# Tuning a nanobody against an Mrr-like domain

The target is a restriction system protein Mrr-like N-terminal domain-containing protein from a Crocinitomicaceae bacterium, possibly just one domain of it.

Target sequence: MDSREQLQKSLVCMSLKTFIMSVPKQEDAFYPLLDVLAHGKPMWYENMRKRAKEKHFMHLDSIDLIATHSNGQPLLLNRMGWAKINLCIAGFIRTPARDVVQITEAGLAIWKRGTCGWKDLHATAEWQQKMGSEMPK

Starting nanobody (VHH): DVQLQESGGGLVQAGGSLRLSCAASGSVDSLNEMGWWRQAPGKEREFVARIDSDGDTELADSVKGRFTISIDSAENTLALQMNRLKPEDTAVYYCFARDLRLYWGQGTQVTVSS

This is the structural model for those sequences.
Amino acid sequence: MDSREQLQKSLVCMSLKTFIMSVPKQEDAFYPLLDVLAHGKPMWYENMRKRAKEKHFMHLDSIDLIATHSNGQPLLLNRMGWAKINLCIAGFIRTPARDVVQITEAGLAIWKRGTCGWKDLHATAEWQQKMGSEMPK
Amino acid sequence: DVQLQESGGGLVQAGGSLRLSCAASGSVDSLNEMGWWRQAPGKEREFVARIDSDGDTELADSVKGRFTISIDSAENTLALQMNRLKPEDTAVYYCFARDLRLYWGQGTQVTVSS
């Protein structure tokens, strides 16, 4: 096999592998959302998602165009929407008005740690109270 | 609205295994998360395991390495495989599912004898 054919096969293989790069999951969006809210001021929900995508996920724009949720919505946007909801349940973000989001003091404390995962959300009293409050007795 | 039905509980000796199932029906396409909580008599409810719509799983530290959670999306059935069971795993196990609302099953009893 000559070197040109070997290089061409390698480039095709590398191209396929880099294209099958996974879309960020909900957990991957927790810290990015907190980070763009870390200035502490209220923000429009749409601006929060836009800034998070620009700052933390800009390299994924082409994958966004082809990856959709089963309901047809862009997968990354759907996952950021759920990440915001879950951060609200955990008490790291609040919604002071319709379509407005703001980081809380607890959210700032987690943000200062530099990471935020499911374990951080589940450890909050807010999460545990929400999950336990409607459980059958 | 989502309805949940647990099955697979029972009595087992310490060291044994059980597999719990939770069948979900209704408006299941928008569910973000499913999982299990448990409650032993006289104790606080305890998180056991969850799986989200991305396929990410989390297990409580007390069950890591012994329990496995999975979902059959074609049948909308959640499973909890429980291995190397201990008497302290004795509890009523509740399936939950969540979109913007939280749905609970009726619970299934797991009893581990020493």
């Amino acid at each position: 096999m000559d070197s040109r054919e070997q290089l061409q096969k390698s480039l095709v293989c590398m191209s396929l592998k880099t294209f099958i790069m996974s879309v960020p999951k909900q957990e991957d969006a927790f810290y990015p959302l907190l980070d763009v809210l870390a200035h502490g001021k209220p923000m429009w929900y749409e601006n929060m998602r836009k800034r998070a995508k620009e700052k933390h996920f800009m390299h994924l724009d082409s994958i966004d165009l082809i990856a959709t949720h089963s309901n047809g919505q862009p997968l990354l946007l759907n996952r950021m929407g759920w990440a915001k909801i879950n951060l609200c349940i955990a008490g790291f973000i609040r919604t002071p008005a319709r379509d407005v989001v703001q980081i809380t003091e607890a959210g700032l404390a987690i943000w200062k740690r530099g990471t935020c995962g499911w374990k951080d959300l589940h450890a909050t009293a807010e999460w545990q109270q929400k999950m336990g409050s409607e459980m059958p007795k | 609205d989502v309805q949940l039905q647990e099955s697979g509980g029972g009595l087992v000796q310490a060291g044994g295994s059980l597999r719990l199932s939770c069948a979900a029906s209704g408006s299941v396409d928008s569910l973000n998360e499913m999982g299990w909580w448990r409650q032993a008599p006289g104790k606080e409810r305890e998180f056991v395991a969850r799986i989200d719509s991305d396929g990410d799983t989390e297990l409580a530290d007390s069950v890591k390495g012994r329990f496995t959670i999975s979902i059959d999306s074609a049948e909308n059935t959640l499973a909890l495989q429980m291995n190397r069971l201990k008497p302290e795993d004795t509890a009523v196990y509740y399936c939950f599912a969540r979109d913007l609302r939280l749905y609970w099953g009726q619970g299934t009893q797991v009893t581990v004898s020493s």

The site is mostly helical. It offers nonpolar side chains such as W82, W118 and M131, polar ones such as Q26, N86 and H122, and charged ones such as K25, R79, K119 and E134. Residues are numbered sequentially along each chain, not by an antibody scheme.

Every structure and every gain, loss or tie described here is computed, not measured. Each variant is made from the best design so far, the baseline, and compared with it. The first baseline is the starting nanobody, which the model cannot place reliably on the target.

## 1. What does N32→A / E33→F do?

Result: The pair is predicted to be harmful and is dropped. Two polar CDR1 residues become nonpolar, but neither design has a reliable pose, so contacts cannot explain the decline.

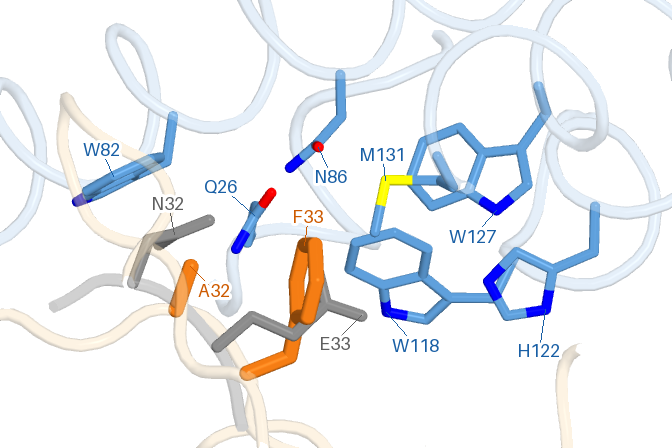
N32→A / E33→F near target Q26, W82, N86 and W118, with old side chains gray, new ones orange and target residues blue. Throughout, dashed lines are the polar contacts of just the one model drawn; the text counts only contacts that most of the models share.

## 2. How does N32→H / F96→W fare?

Result: It is predicted to be neutral, and the baseline stands. With a new ring in CDR1 and a larger one in CDR3, the nanobody's placement is still uncertain.

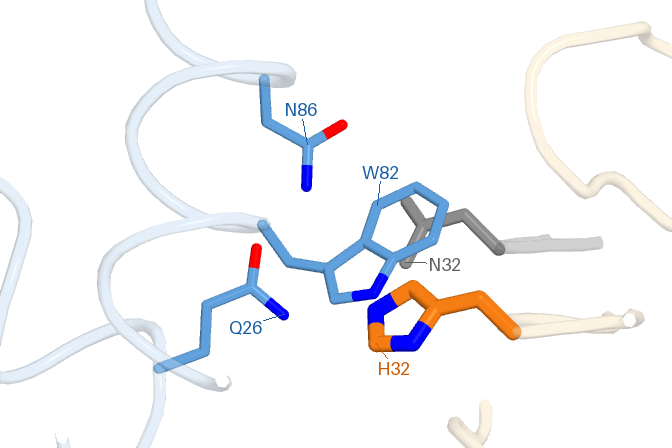
N32→H near target Q26, W82 and N86.

## 3. What about D29→G / L31→F?

Result: This variant ranks far higher and becomes the baseline. A credible pose appears, with G29 grazing target H69 and F31 grazing target W82. Such light contacts hardly explain the gain. Removing a charge, adding flexibility or introducing a ring may help CDR1 settle, but neither mutation can be credited alone.

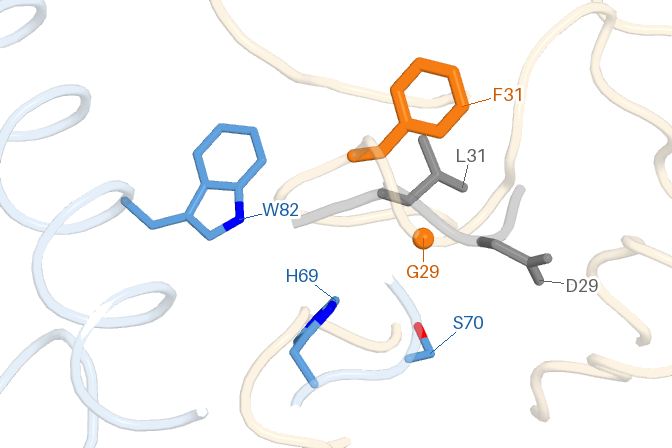
D29→G / L31→F near target H69, S70 and W82.

## 4. What happens with S30→I / R98→T?

Result: It is predicted to be strongly deleterious and is discarded. In the baseline, S30 only brushes target W82, while R98 in CDR3 hydrogen-bonds to target N86 and lies against W127 and M131. The variant has no dependable pose. Threonine is probably too short to do arginine's polar and nonpolar jobs, though I30 may share the blame.

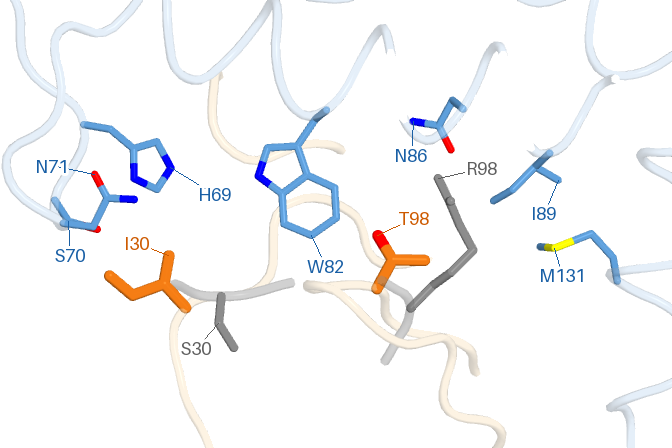
S30→I / R98→T near target H69, W82, N86 and M131.

## 5. Where does S30→R / R101→F rank?

Result: It ranks higher, and both mutations carry forward. Position 30 still just skims target W82, and position 101 in CDR3 has no lasting target contact before or after. The binder's L100 trades target I85 for I89, so the benefit may be indirect.

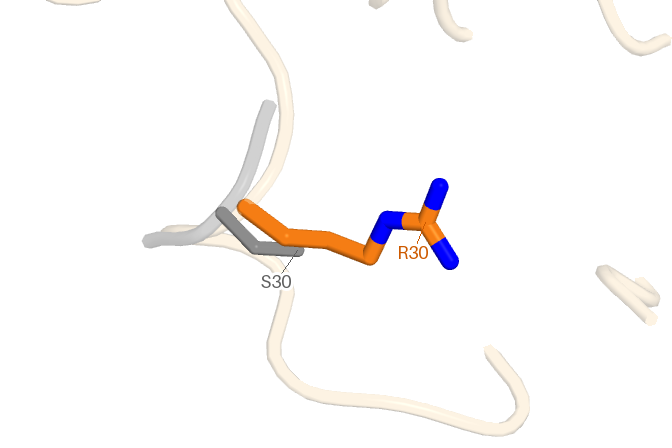
S30→R, with no target residue close enough to draw.

## 6. What is the effect of D56→E / D99→R?

Result: The pair is predicted to impair binding severely and is dropped. E56 in CDR2 keeps the salt bridge to target K25, and R99 in CDR3 still rests on target W82. Binder L100 leaves target I89, while binder Y94 meets target P136. These modest changes do not explain so large a fall.

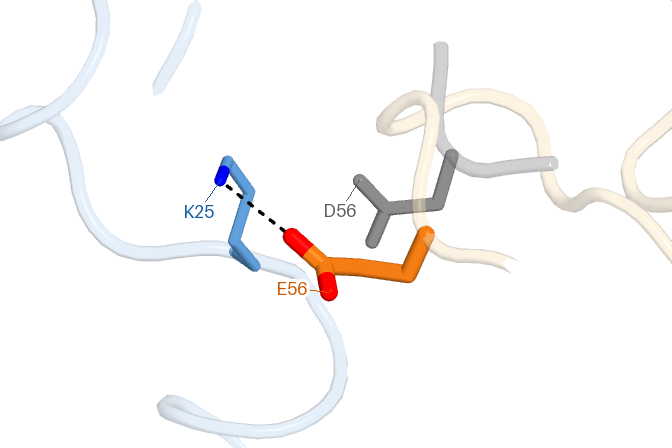
D56→E beside target K25.

## 7. How does N32→K / L102→Y compare?

Result: It is far less likely to bind, by the model, so the baseline stays. Before, N32 hydrogen-bonds to target Q26 and N86 and sits against W82, while L102 in CDR3 contacts target M131. Afterward, no reliable pose remains. A long, charged lysine may not fit asparagine's polar niche, though tyrosine's bulk could also matter.

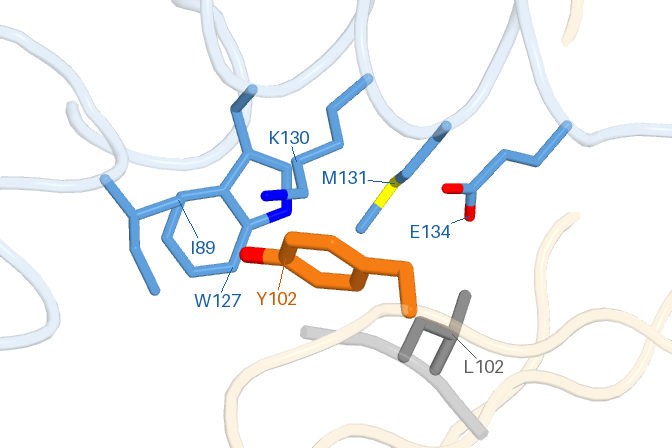
L102→Y near target W127, M131 and E134.

## 8. What follows from S53→P / L102→M?

Result: This variant ranks far lower and is set aside. M102 keeps leucine's contact with target M131. In CDR2, however, both position 53 and D54 lose their hydrogen bonds to target Q26, and in CDR3, D99 comes off target W82. Proline lacks serine's hydroxyl and restricts the backbone, so it may distort its loop.

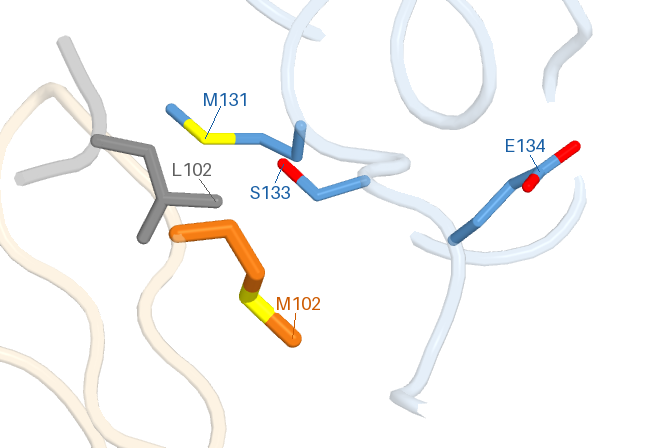
L102→M near target M131, S133 and E134.

## 9. What does F31→Y / D99→G change?

Result: It is predicted to be deleterious and is not kept. Y31 brushes target W82 just as F31 does, but G99 gives up most of aspartate's contact with that ring. Binder S53 loses its hydrogen bond to target Q26, and binder L100 leaves target I89. New contacts with target M131 and P136 apparently do not compensate.

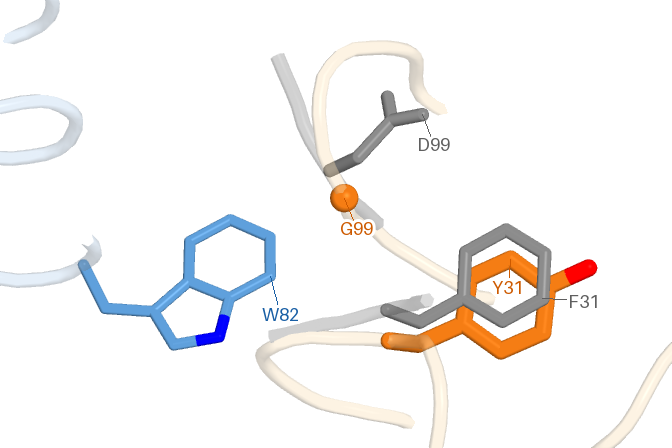
F31→Y / D99→G around target W82.

## 10. How about R30→L / S53→Y?

Result: It ranks lower, leaving the baseline in place. The pose shifts, bringing L30 against target K9 and S10. Y53 trades serine's bond to target Q26 for hydrogen bonds to H69 and N78 and packing around C13, R79 and W82. Meanwhile, binder N32 loses its hydrogen bond to target N86, which may matter more than the added contacts.

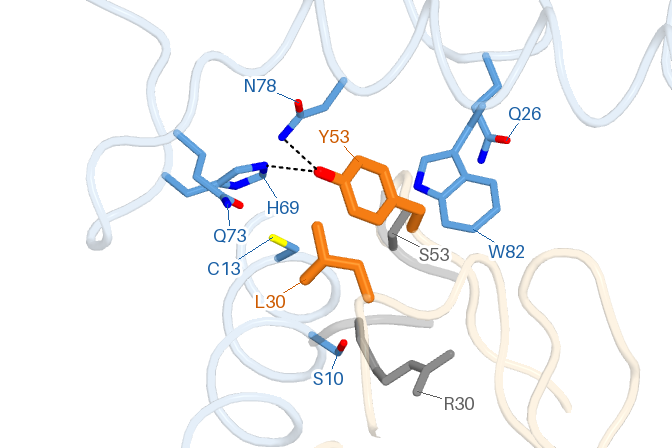
R30→L / S53→Y near target S10, C13, H69, N78 and W82, with the old binder laid onto the new pose.

## 11. What happens with G29→D / N32→Y?

Result: The pair is predicted to be very harmful and is dropped. The model can no longer place the binder. Tyrosine may be too large for N32's spot among target Q26, W82 and N86, but restoring the starting aspartate at position 29 could also be responsible.

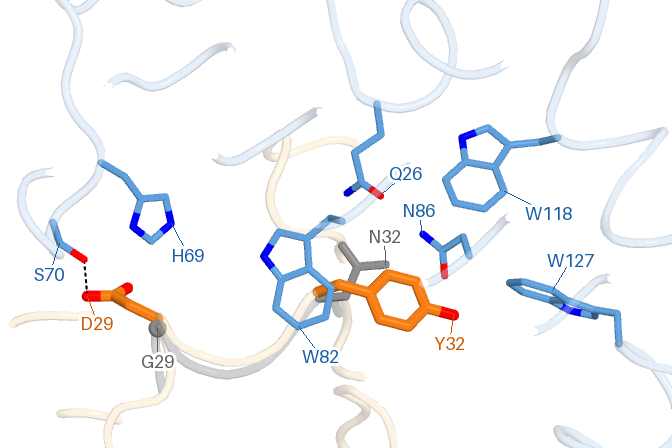
G29→D / N32→Y near target Q26, H69, W82 and N86.

## 12. Where does N32→Y / D52→L land?

Result: It ranks far lower and is discarded. The pose becomes uncertain even with G29 retained. D52 in CDR2 only grazes target Q26 in the baseline, so suspicion falls on the loss of N32's hydrogen bonds, although L52 is not cleared.

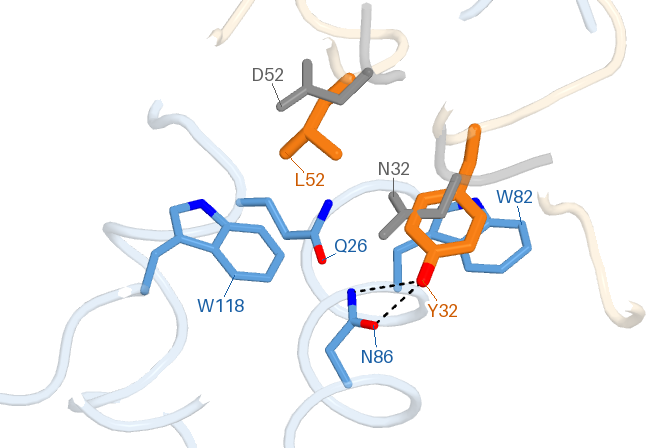
N32→Y / D52→L near target Q26, W82, N86 and W118.

## 13. What does R50→S / L102→N do?

Result: It is predicted to be beneficial and becomes the baseline. Position 50 in CDR2 touches target H122 only lightly either way. N102 stays against target M131 and adds packing and a hydrogen bond with E134.

The pose also shifts. Binder E33 engages target W118 and H122, and framework W37 reaches target M131, while binder N32, S53 and D54 give up hydrogen bonds to target Q26. Removing the bulky arginine may allow this reseating, but the two mutations are not tested separately.

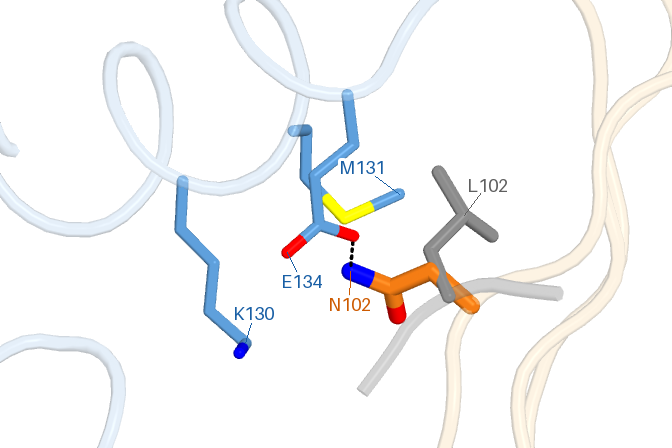
L102→N near target K130, M131 and E134.

## 14. How does D54→W / D99→M fare?

Result: It is predicted to impair binding greatly and is rejected. Baseline D54 forms a salt bridge with target R79, lies against K25 and hydrogen-bonds to the backbone of Q26, whereas D99 now only skims target W82. The variant has no trustworthy pose, plausibly because a large neutral ring cannot replace a small acid between positive side chains.

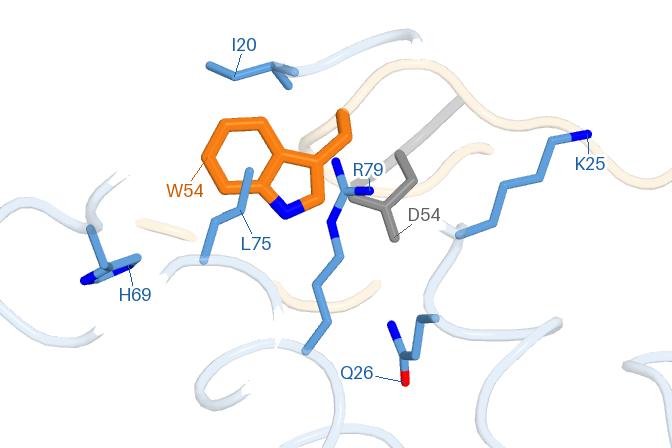
D54→W near target K25, Q26 and R79.

## 15. What about E58→D / N102→L?

Result: This variant is more likely to bind, by the model, and becomes the baseline. E58 in CDR2 simply rests against target K119 and H122. The shorter D58 adds a salt bridge to K119, a hydrogen bond to H122 and contact with W118, and the backbone of binder L59 also bonds to target K119.

The restored L102 still contacts target M131 and E134 but lacks asparagine's hydrogen bond. A better placed carboxylate at 58 is a plausible explanation, though leucine may contribute.

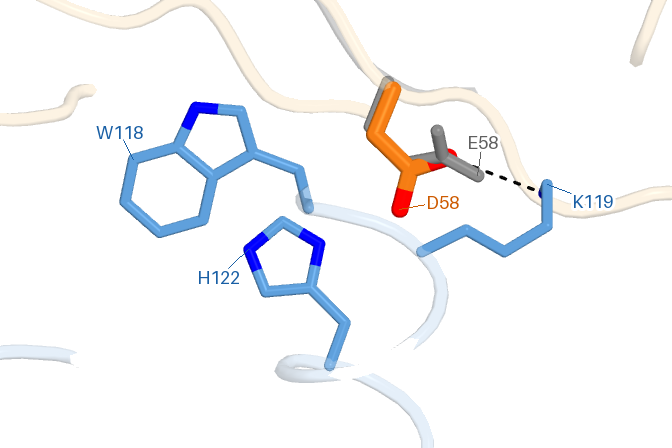
E58→D near target W118, K119 and H122.

## 16. What is the effect of S50→R / R98→W?

Result: The pair is predicted to be highly deleterious and is dropped. No reliable pose survives. Tryptophan may be unable to copy R98's bond to target N86 while fitting against W127 and M131. The returning R50 may also crowd the area around target H122.

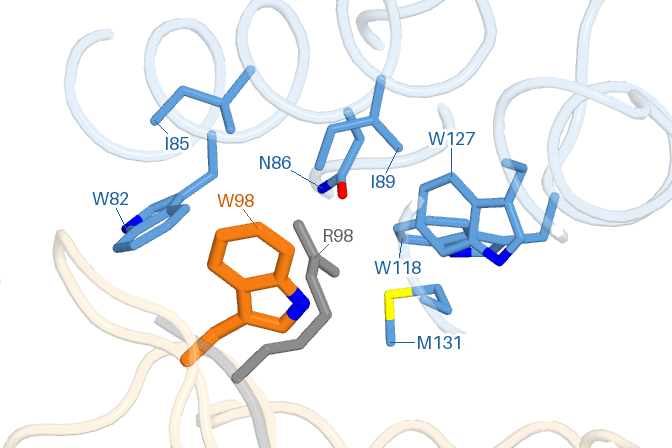
R98→W near target W82, N86, W127 and M131.

## 17. How does D52→A / F96→G compare?

Result: It ranks far lower, and the baseline holds. A52 still touches target W118 but loses aspartate's hydrogen bond to it, and G96 in CDR3 loses phenylalanine's contact with target M131. Binder D54 also loses its salt bridge to target R79. Binder N32 and S53 regain hydrogen bonds to target Q26, which seem a poor substitute.

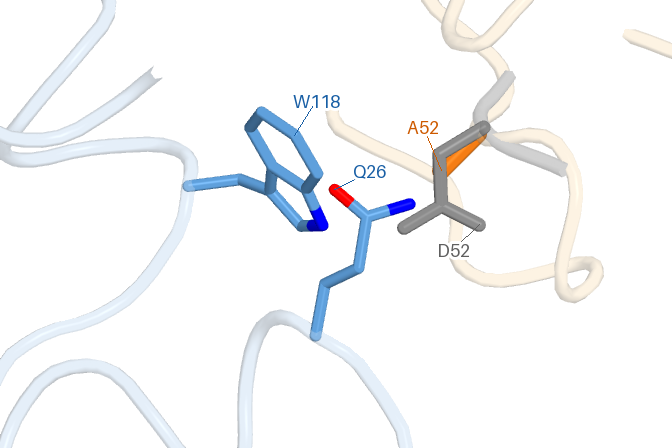
D52→A near target Q26 and W118.

## What this target wants

The best design is variant 15, which ranks far higher than the start and has a confidently predicted interface. It carries D29→G / S30→R / L31→F / R50→S / E58→D / R101→F, with position 102 back at leucine.

Final sequence: DVQLQESGGGLVQAGGSLRLSCAASGSVGRFNEMGWWRQAPGKEREFVASIDSDGDTDLADSVKGRFTISIDSAENTLALQMNRLKPEDTAVYYCFARDLFLYWGQGTQVTVSS

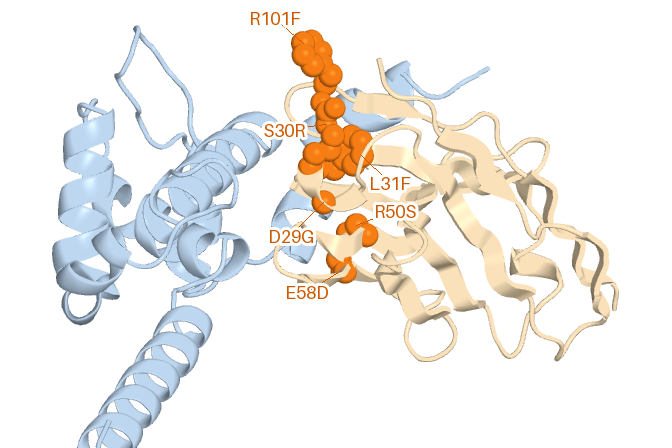
The final complex, with the target pale blue, the binder pale orange and side chains that differ from the start as orange spheres.

The predictions favor short acids in CDR2: binder D54, D56 and D58 pair with target R79, K25 and K119, respectively. Nearby, binder D52 hydrogen-bonds to target W118, binder E33 bonds to target H122, and framework D61 also pairs with target K119. They also favor keeping binder N32 and R98, which combine hydrogen bonds to target N86 with packing against its tryptophans.

Around target M131 and M135, the modelled interface is mostly aromatic and nonpolar, built from binder F96 and L102 and framework W37, Y94 and W104. Framework R45 bonds to the target backbone there. Away from the main contacts, the favored design has small residues at 29 and 50, arginine at 30 and phenylalanines at 31 and 101, although each arrives with a partner mutation.

With the same caution about pairs, the predictions argue against bulky residues at 32 and 54, proline or tyrosine at 53, trimming 52 and 96, and replacing R98 or D99. They do not reward extra contacts for their own sake: bonds to the target's Q26 can be traded away, while those to N86 and R79 appear worth protecting.